The starting design is a 112-residue nanobody that sits against a largely helical surface of a bacterial Fido domain-containing protein. Its CDR3 loop supplies most of the contacts, with CDR1, CDR2 and the framework adding the rest.

Target sequence: MKYMTAEQVLFIHARIIDESGGAHGVREVGLLKSAIGRPQATFDKRDLYHDVWHKAAALMESLIGNRPFIDGNKRTSLASAALFLRRNGFRLNSEQQGIESFTLDMALKKISIEDAAAWLKQQAVRSE

Starting nanobody: EVQLVESGGGLVQAGGSLRLSCVASGIDISDDTLAWYRQPPGNERDWVATIEGGSTKYADSVKGRFTVSRDNAKNTLYLQMNSLEPEDTATYYCWDFFENIWGQGTLVTVSS

Backbone model:
Amino acid sequence: MKYMTAEQVLFIHARIIDESGGAHGVREVGLLKSAIGRPQATFDKRDLYHDVWHKAAALMESLIGNRPFIDGNKRTSLASAALFLRRNGFRLNSEQQGIESFTLDMALKKISIEDAAAWLKQQAVRSE
Amino acid sequence: EVQLVESGGGLVQAGGSLRLSCVASGIDISDDTLAWYRQPPGNERDWVATIEGGSTKYADSVKGRFTVSRDNAKNTLYLQMNSLEPEDTATYYCWDFFENIWGQGTLVTVSS
Repeated sequence: MKYMTAEQVLFIHARIIDESGGAHGVREVGLLKSAIGRPQATFDKRDLYHDVWHKAAALMESLIGNRPFIDGNKRTSLASAALFLRRNGFRLNSEQQGIESFTLDMALKKISIEDAAAWLKQQAVRSE
Repeated sequence: EVQLVESGGGLVQAGGSLRLSCVASGIDISDDTLAWYRQPPGNERDWVATIEGGSTKYADSVKGRFTVSRDNAKNTLYLQMNSLEPEDTATYYCWDFFENIWGQGTLVTVSS
């Protein structure tokens, strides 16, 4: 399993702000590191998030919820989850129909991580 | 296994020049997003320059003095550093964005 790093997420964020606007800046570095670490969380030596889909959903939900950036937390969360999936052999089309409403539903806590994982699995395709 | 190996660091007087190399093995870097970072003594790692396709970007502190380039035939990333200043003293790292692979670093010391 290839996990995201702070440097990758920071790079993604800077690119998003440069391309689509908003203020640069990290609100709180600890919240960023906490969100990035969430997919690796364990209890009793077992992963809390048991597959690539649940891990991607956890990453996305944590970045949205922790709001580590001044702006662009939703856009960065989606792009980070997409890169996480890509590094693990799956491609998520960022222009996929329904992706904006999915991202908003996660931000408004209208869907569970389980529902988010199922949606991501349905929309992604193997990269090869 | 994938490796990035930096070289070309050393001691140089202010106003001088150095060319850093980052040789990749185990991957083909010709289409990758690659970057140089540096870590001044006792400080955090700072972004220096990025190359992505034919596009380059630079931190404000190095614009006009540093040039990032890539030689696809040698699978090597370069950083040309001109008009070096003592503030450029740092360990320089190359980084592959997608693979999240760092080199071991090469030390550059700029003396006055």

Residues are numbered sequentially along each chain, not by an antibody scheme. All structures and effects on binding described here are computational predictions, not measurements.

The nanobody's Thr33, Thr50, Trp95 and Phe97 gather around target Phe11, while its Phe98 lies against a second helix bearing Leu83, Arg86 and Arg87. Each design modifies the current lead, the best so far, and is compared with it.

The first mutation, E52K, reverses the charge of a CDR2 glutamate paired with target Arg15. The design scores level with the starting nanobody, which remains the lead. Lys52 finds no lasting partner, so this salt bridge appears dispensable.

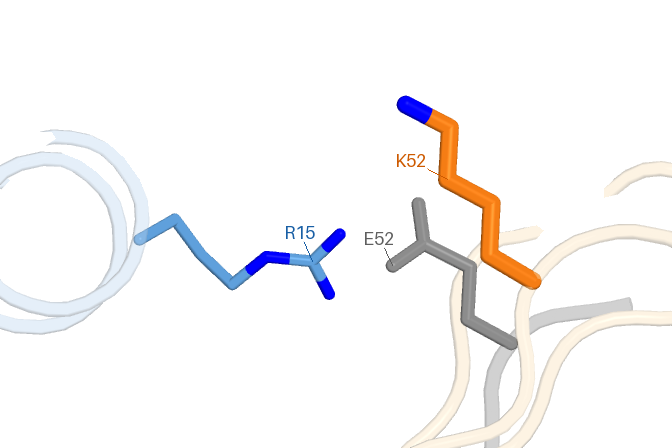
E52K near target Arg15, with the old side chain gray, the new one orange and target residues blue. Each close-up shows one of several predicted models, with close polar atoms joined by dashes; the description keeps to bonds found in a majority of the models.

W95Y replaces the CDR3 tryptophan that rests against target Glu7, Gln8 and Phe11. This design scores far below the lead. It has no reliable placement on the target, perhaps because a single ring cannot cover the surface that the indole spans.

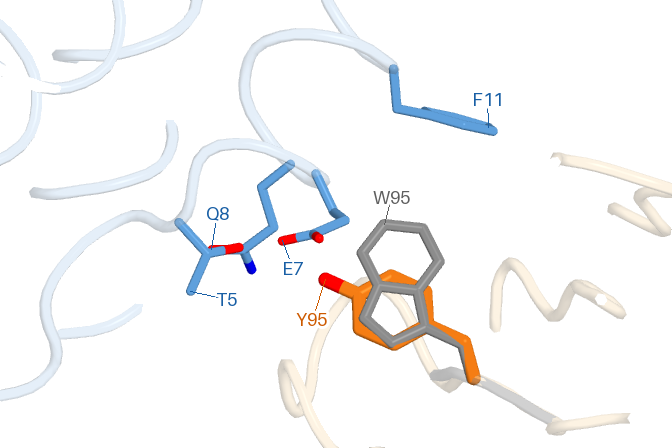
W95Y overlaid on the lead's pose, with target Thr5, Glu7, Gln8 and Phe11.

D28T alters a CDR1 aspartate with no persistent target contact, and accompanies N100K, at an asparagine that hydrogen-bonds to target Thr5 and lies against Gln8. Together they score well below the lead. The complex becomes uncertain, and this design alone cannot separate the two effects.

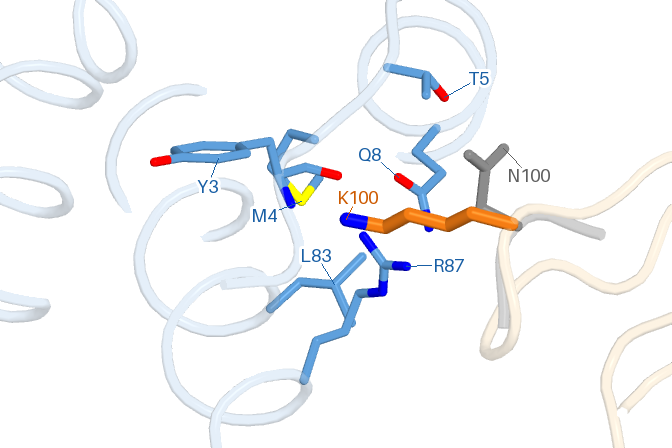
N100K overlaid on the lead's pose, near target Thr5, Gln8 and Arg87.

N100K by itself changes the same contact with target Thr5 and Gln8. It too scores far below the lead and leaves the pose undefined, so the lysine suffices for the loss. A long, positive side chain probably suits this small polar site poorly, especially with target Lys2 and Arg87 nearby.

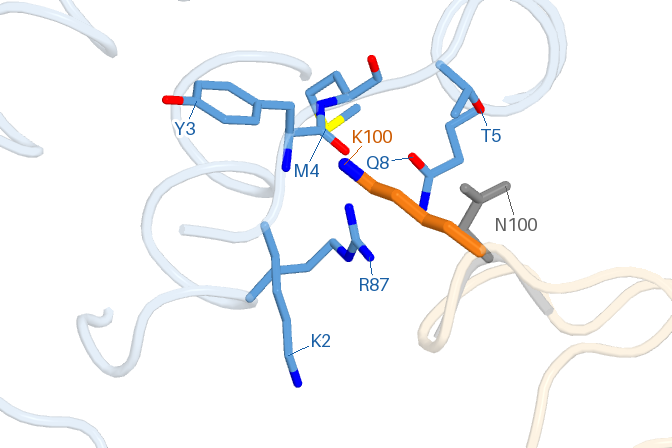
N100K overlaid on the lead's pose, with target Lys2, Thr5, Gln8 and Arg87.

N100I offers target Thr5 and Gln8 a branched hydrocarbon in place of the amide. The result scores far below the lead. No dependable pose emerges, plausibly because isoleucine's side chain cannot hydrogen-bond to Thr5.

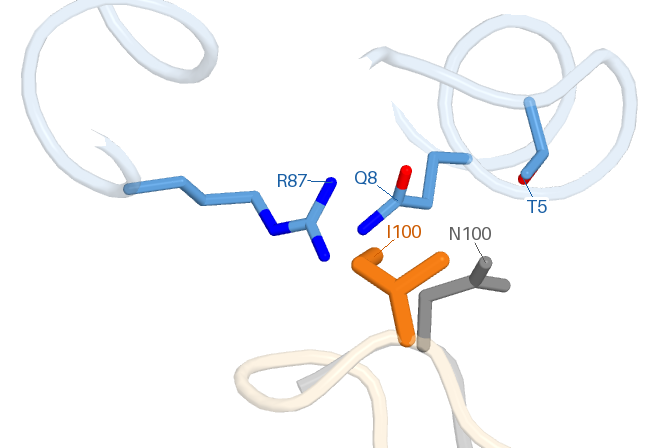
N100I overlaid on the lead's pose, with target Thr5, Gln8 and Arg87.

The next design combines K57R, at a CDR2 lysine paired with target Asp18, and F98E, at the ring lying against target Leu83, Arg86 and Arg87. It scores a long way below the lead, and its placement is unresolved. Removing the ring is the more drastic chemical change, although neither mutation is isolated here.

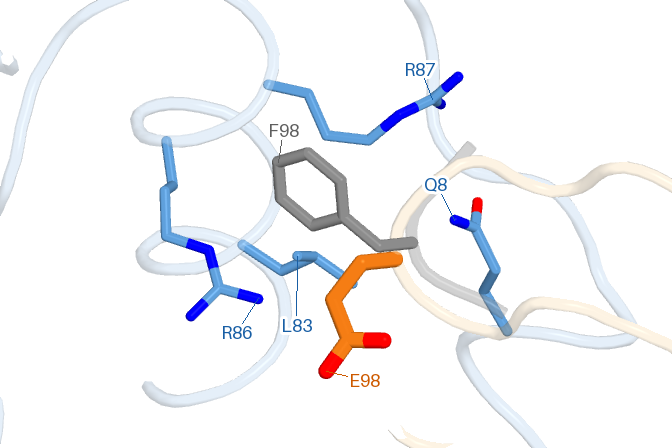
F98E with target Gln8, Leu83, Arg86 and Arg87.

F97H changes a residue that touches target Gln8, Phe11, Ile12 and Leu83 and hydrogen-bonds to Gln8 through its backbone. Histidine scores far below the lead. The pose is no longer trustworthy, suggesting that this mostly hydrophobic pocket disfavors a polar ring.

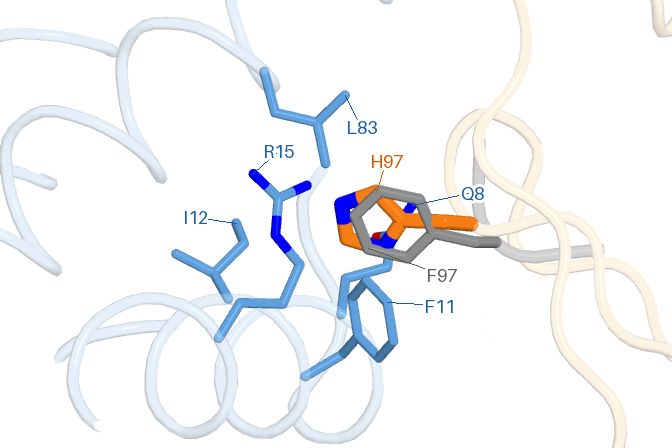
F97H among target Gln8, Phe11, Ile12 and Leu83.

F97Y and F98V together alter that pocket residue and its neighbor on the target's Leu83–Arg87 patch. The pair scores well below the lead, with no settled pose. Burying a hydroxyl at position 97, shrinking position 98, or both could be responsible.

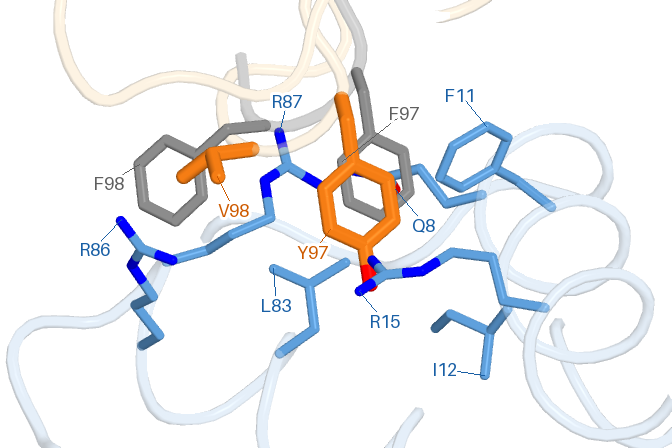
F97Y and F98V with target Phe11, Ile12, Leu83, Arg86 and Arg87.

T50S removes a methyl group from a CDR2 residue touching target Phe11. This design scores above the starting nanobody and becomes the current lead. Ser50 keeps the same contact, so the contacts alone do not explain the gain, though a smaller side chain may give the ring more room.

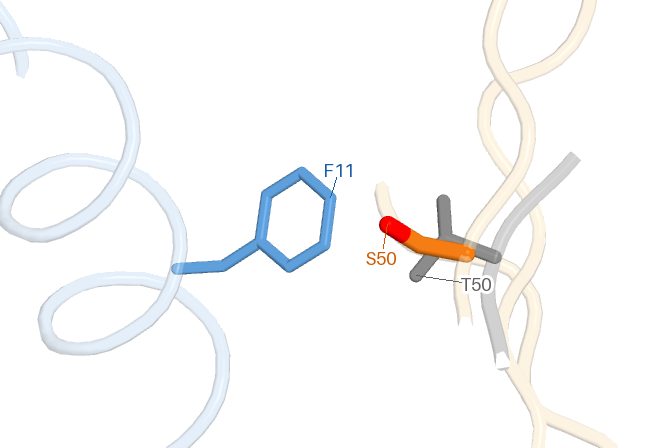
T50S beside target Phe11.

E99L replaces a CDR3 glutamate that formed a salt bridge with target Lys2 at the start but only grazes Lys2 and Arg87 in the current lead. It scores far below that lead and cannot be placed with confidence. Such slight contacts hardly account for this, but the acid may complement the nearby positive charges or help shape the loop.

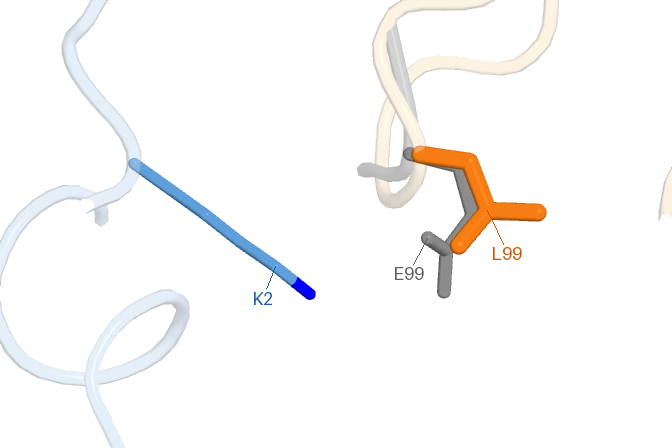
E99L overlaid on the lead's pose, near target Lys2.

D28T, still away from the interface, is now paired with F97L, in the pocket formed by target Gln8, Phe11, Ile12 and Leu83. The combination scores above the lead, and both mutations are carried forward. Thr28 makes no steady contact, while Leu97 keeps the backbone hydrogen bond and every neighbor except Ile12. Elsewhere, binder Lys57 parts from target Asp18, and binder Trp102 from target Glu7. The pocket apparently accepts a nonpolar side chain without a ring, although the gain cannot be assigned to either mutation alone.

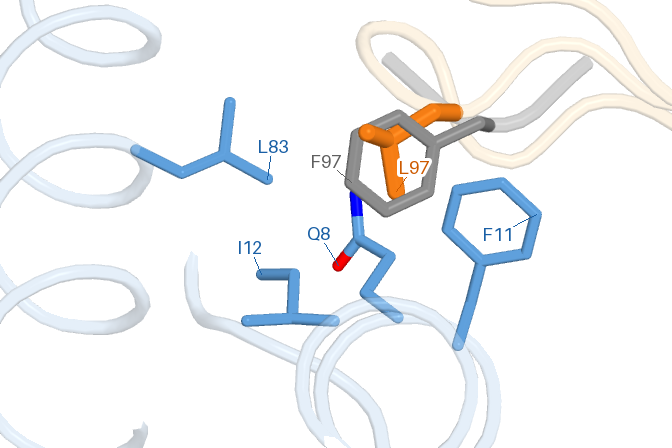
F97L among target Gln8, Phe11, Ile12 and Leu83.

L97F restores the ring to that pocket, while F98E replaces the one against target Leu83, Arg86 and Arg87. This design scores far below the current lead and lacks a credible pose. Since earlier leads accommodated Phe97, the glutamate is the likelier cause.

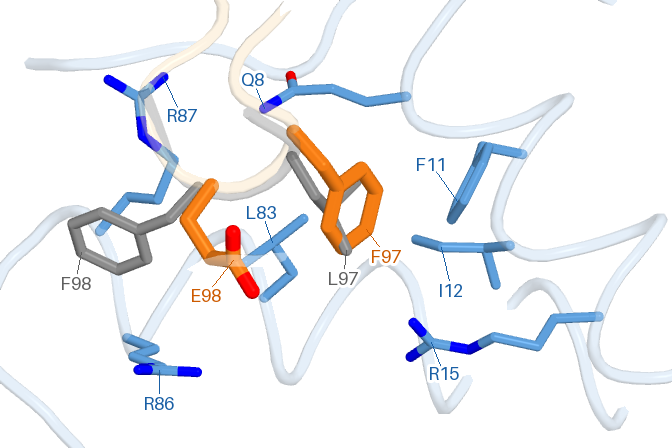
L97F and F98E with target Phe11, Ile12, Leu83, Arg86 and Arg87.

S50I enlarges the serine beside target Phe11. The design scores well below the lead. Ile50 still touches Phe11, but binder Lys57 now lies close to the like-charged target Arg15. With serine ahead of both threonine and isoleucine, bulk here seems to disturb how CDR2 sits.

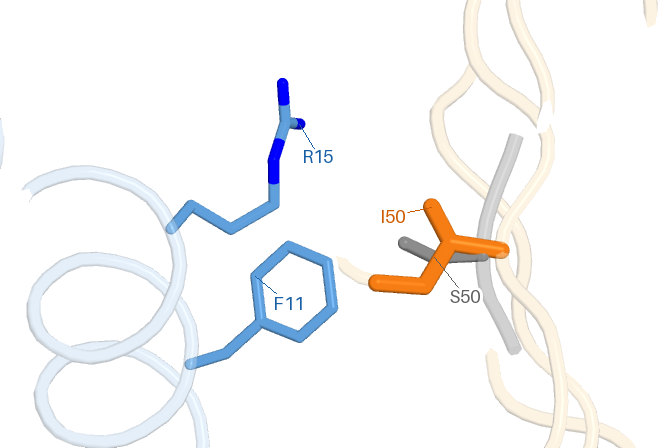
S50I with target Phe11 and Arg15.

K57R, at a lysine now paired with target Glu19, comes with W95F, at the tryptophan covering target Glu7, Gln8 and Phe11. The two score far below the lead. Arg57 forms a salt bridge with Asp18 and lies along Arg15 and Glu19, and binder Ala35 and Tyr37 now meet Phe11. Phe95, however, touches only Phe11. Given the W95Y result, losing the indole is a plausible cause, though not an isolated one.

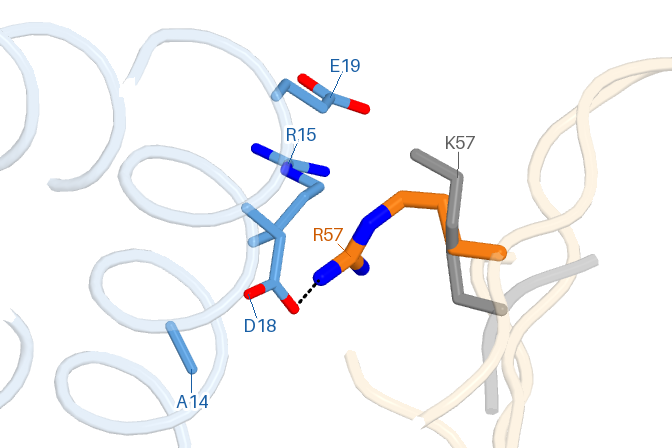
K57R with target Arg15, Asp18 and Glu19.

T33P puts proline at a CDR1 position touching target Phe11, and N100Q lengthens the amide that hydrogen-bonds to target Thr5. This pairing scores far below the lead, leaving the pose in doubt. Proline may distort the loop, or glutamine may overreach its partner.

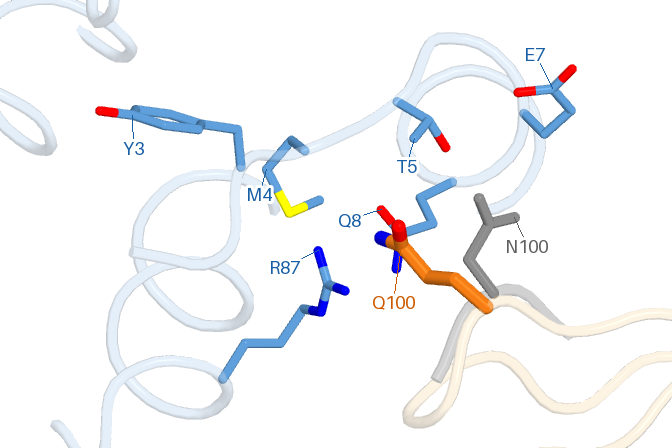
N100Q overlaid on the lead's pose, near target Thr5, Glu7 and Gln8.

F98E alone exchanges the ring against target Leu83, Arg86 and Arg87 for an acid. It scores far below the lead. Glu98 still touches Leu83 and gains a salt bridge to Arg86, but loses Arg87, including the backbone hydrogen bond. A charge pair seems a poor substitute for a flat ring laid against the arginines.

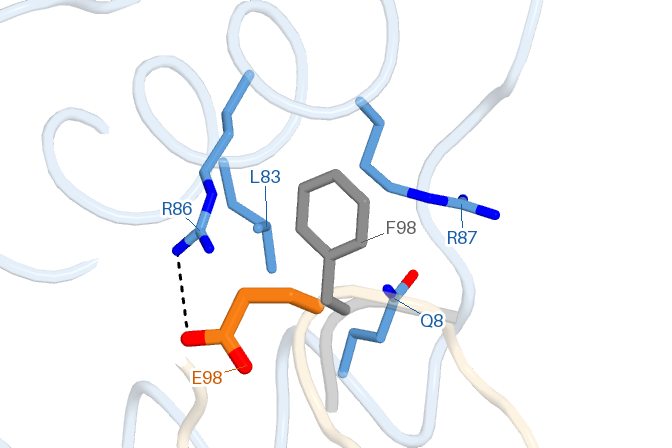
F98E beside target Leu83, Arg86 and Arg87.

F98W presents a larger ring to the same three target residues. Tryptophan also scores well below the lead. It retains Leu83, Arg86 and the backbone hydrogen bond to Arg87, but no longer packs against Arg87. That modest change explains little of so large a drop, though the site may be closely matched to phenylalanine's shape.

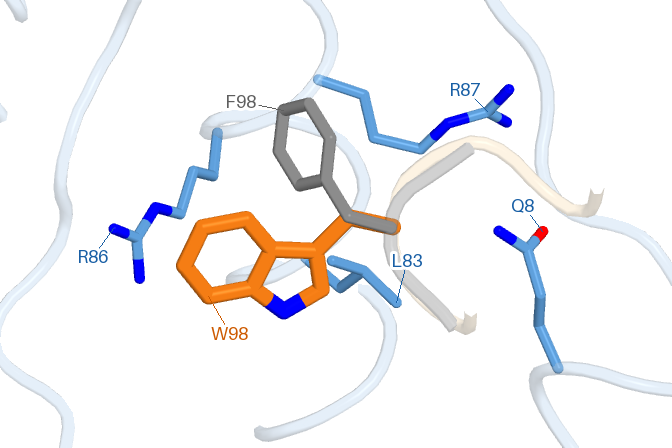
F98W beside target Leu83, Arg86 and Arg87.

N100D turns the amide at target Thr5 and Gln8 into a carboxylate of similar size. This design scores above the lead and replaces it. Asp100 keeps the hydrogen bond and both neighbors. Its charge may strengthen that bond or suit the start of the target helix, consistent with the poorer results for lysine, isoleucine and the glutamine-containing pair.

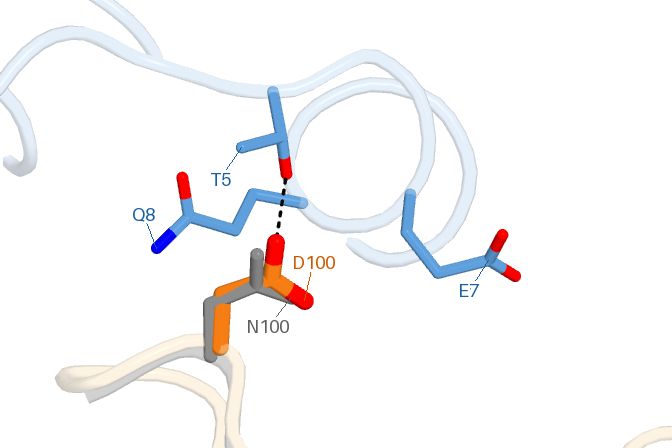
N100D with target Thr5, Glu7 and Gln8.

The best design overall carries D28T, T50S, F97L and N100D. It scores far above the starting nanobody, and its interface is predicted with confidence.

Final nanobody: EVQLVESGGGLVQAGGSLRLSCVASGITISDDTLAWYRQPPGNERDWVASIEGGSTKYADSVKGRFTVSRDNAKNTLYLQMNSLEPEDTATYYCWDLFEDIWGQGTLVTVSS

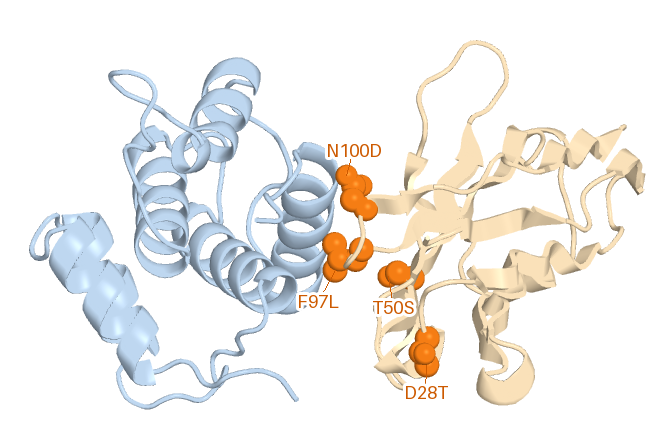
The final complex, with the target pale blue, the nanobody pale orange and the side chains that differ from the start as orange spheres.

The predictions favor a binder that encloses target Phe11, here with Thr33, framework Trp47, Ser50, Trp95 and Leu97. Position 50 does best when small, and position 95 with a tryptophan that also reaches target Glu7 and Gln8. Position 97 suits a nonpolar side chain, with its backbone bonded to target Gln8. Phenylalanine is preferred at 98, against target Arg86 and Arg87, and a short hydrogen-bond acceptor at 100, ideally aspartate, facing target Thr5. Glu99 is worth keeping despite its sparse contact, whereas the starting salt bridges from CDR2 appear unnecessary. The changes to avoid are bulk at 50, smaller rings at 95, polar rings at 97, an acid or larger ring at 98, and long or hydrophobic side chains at 100.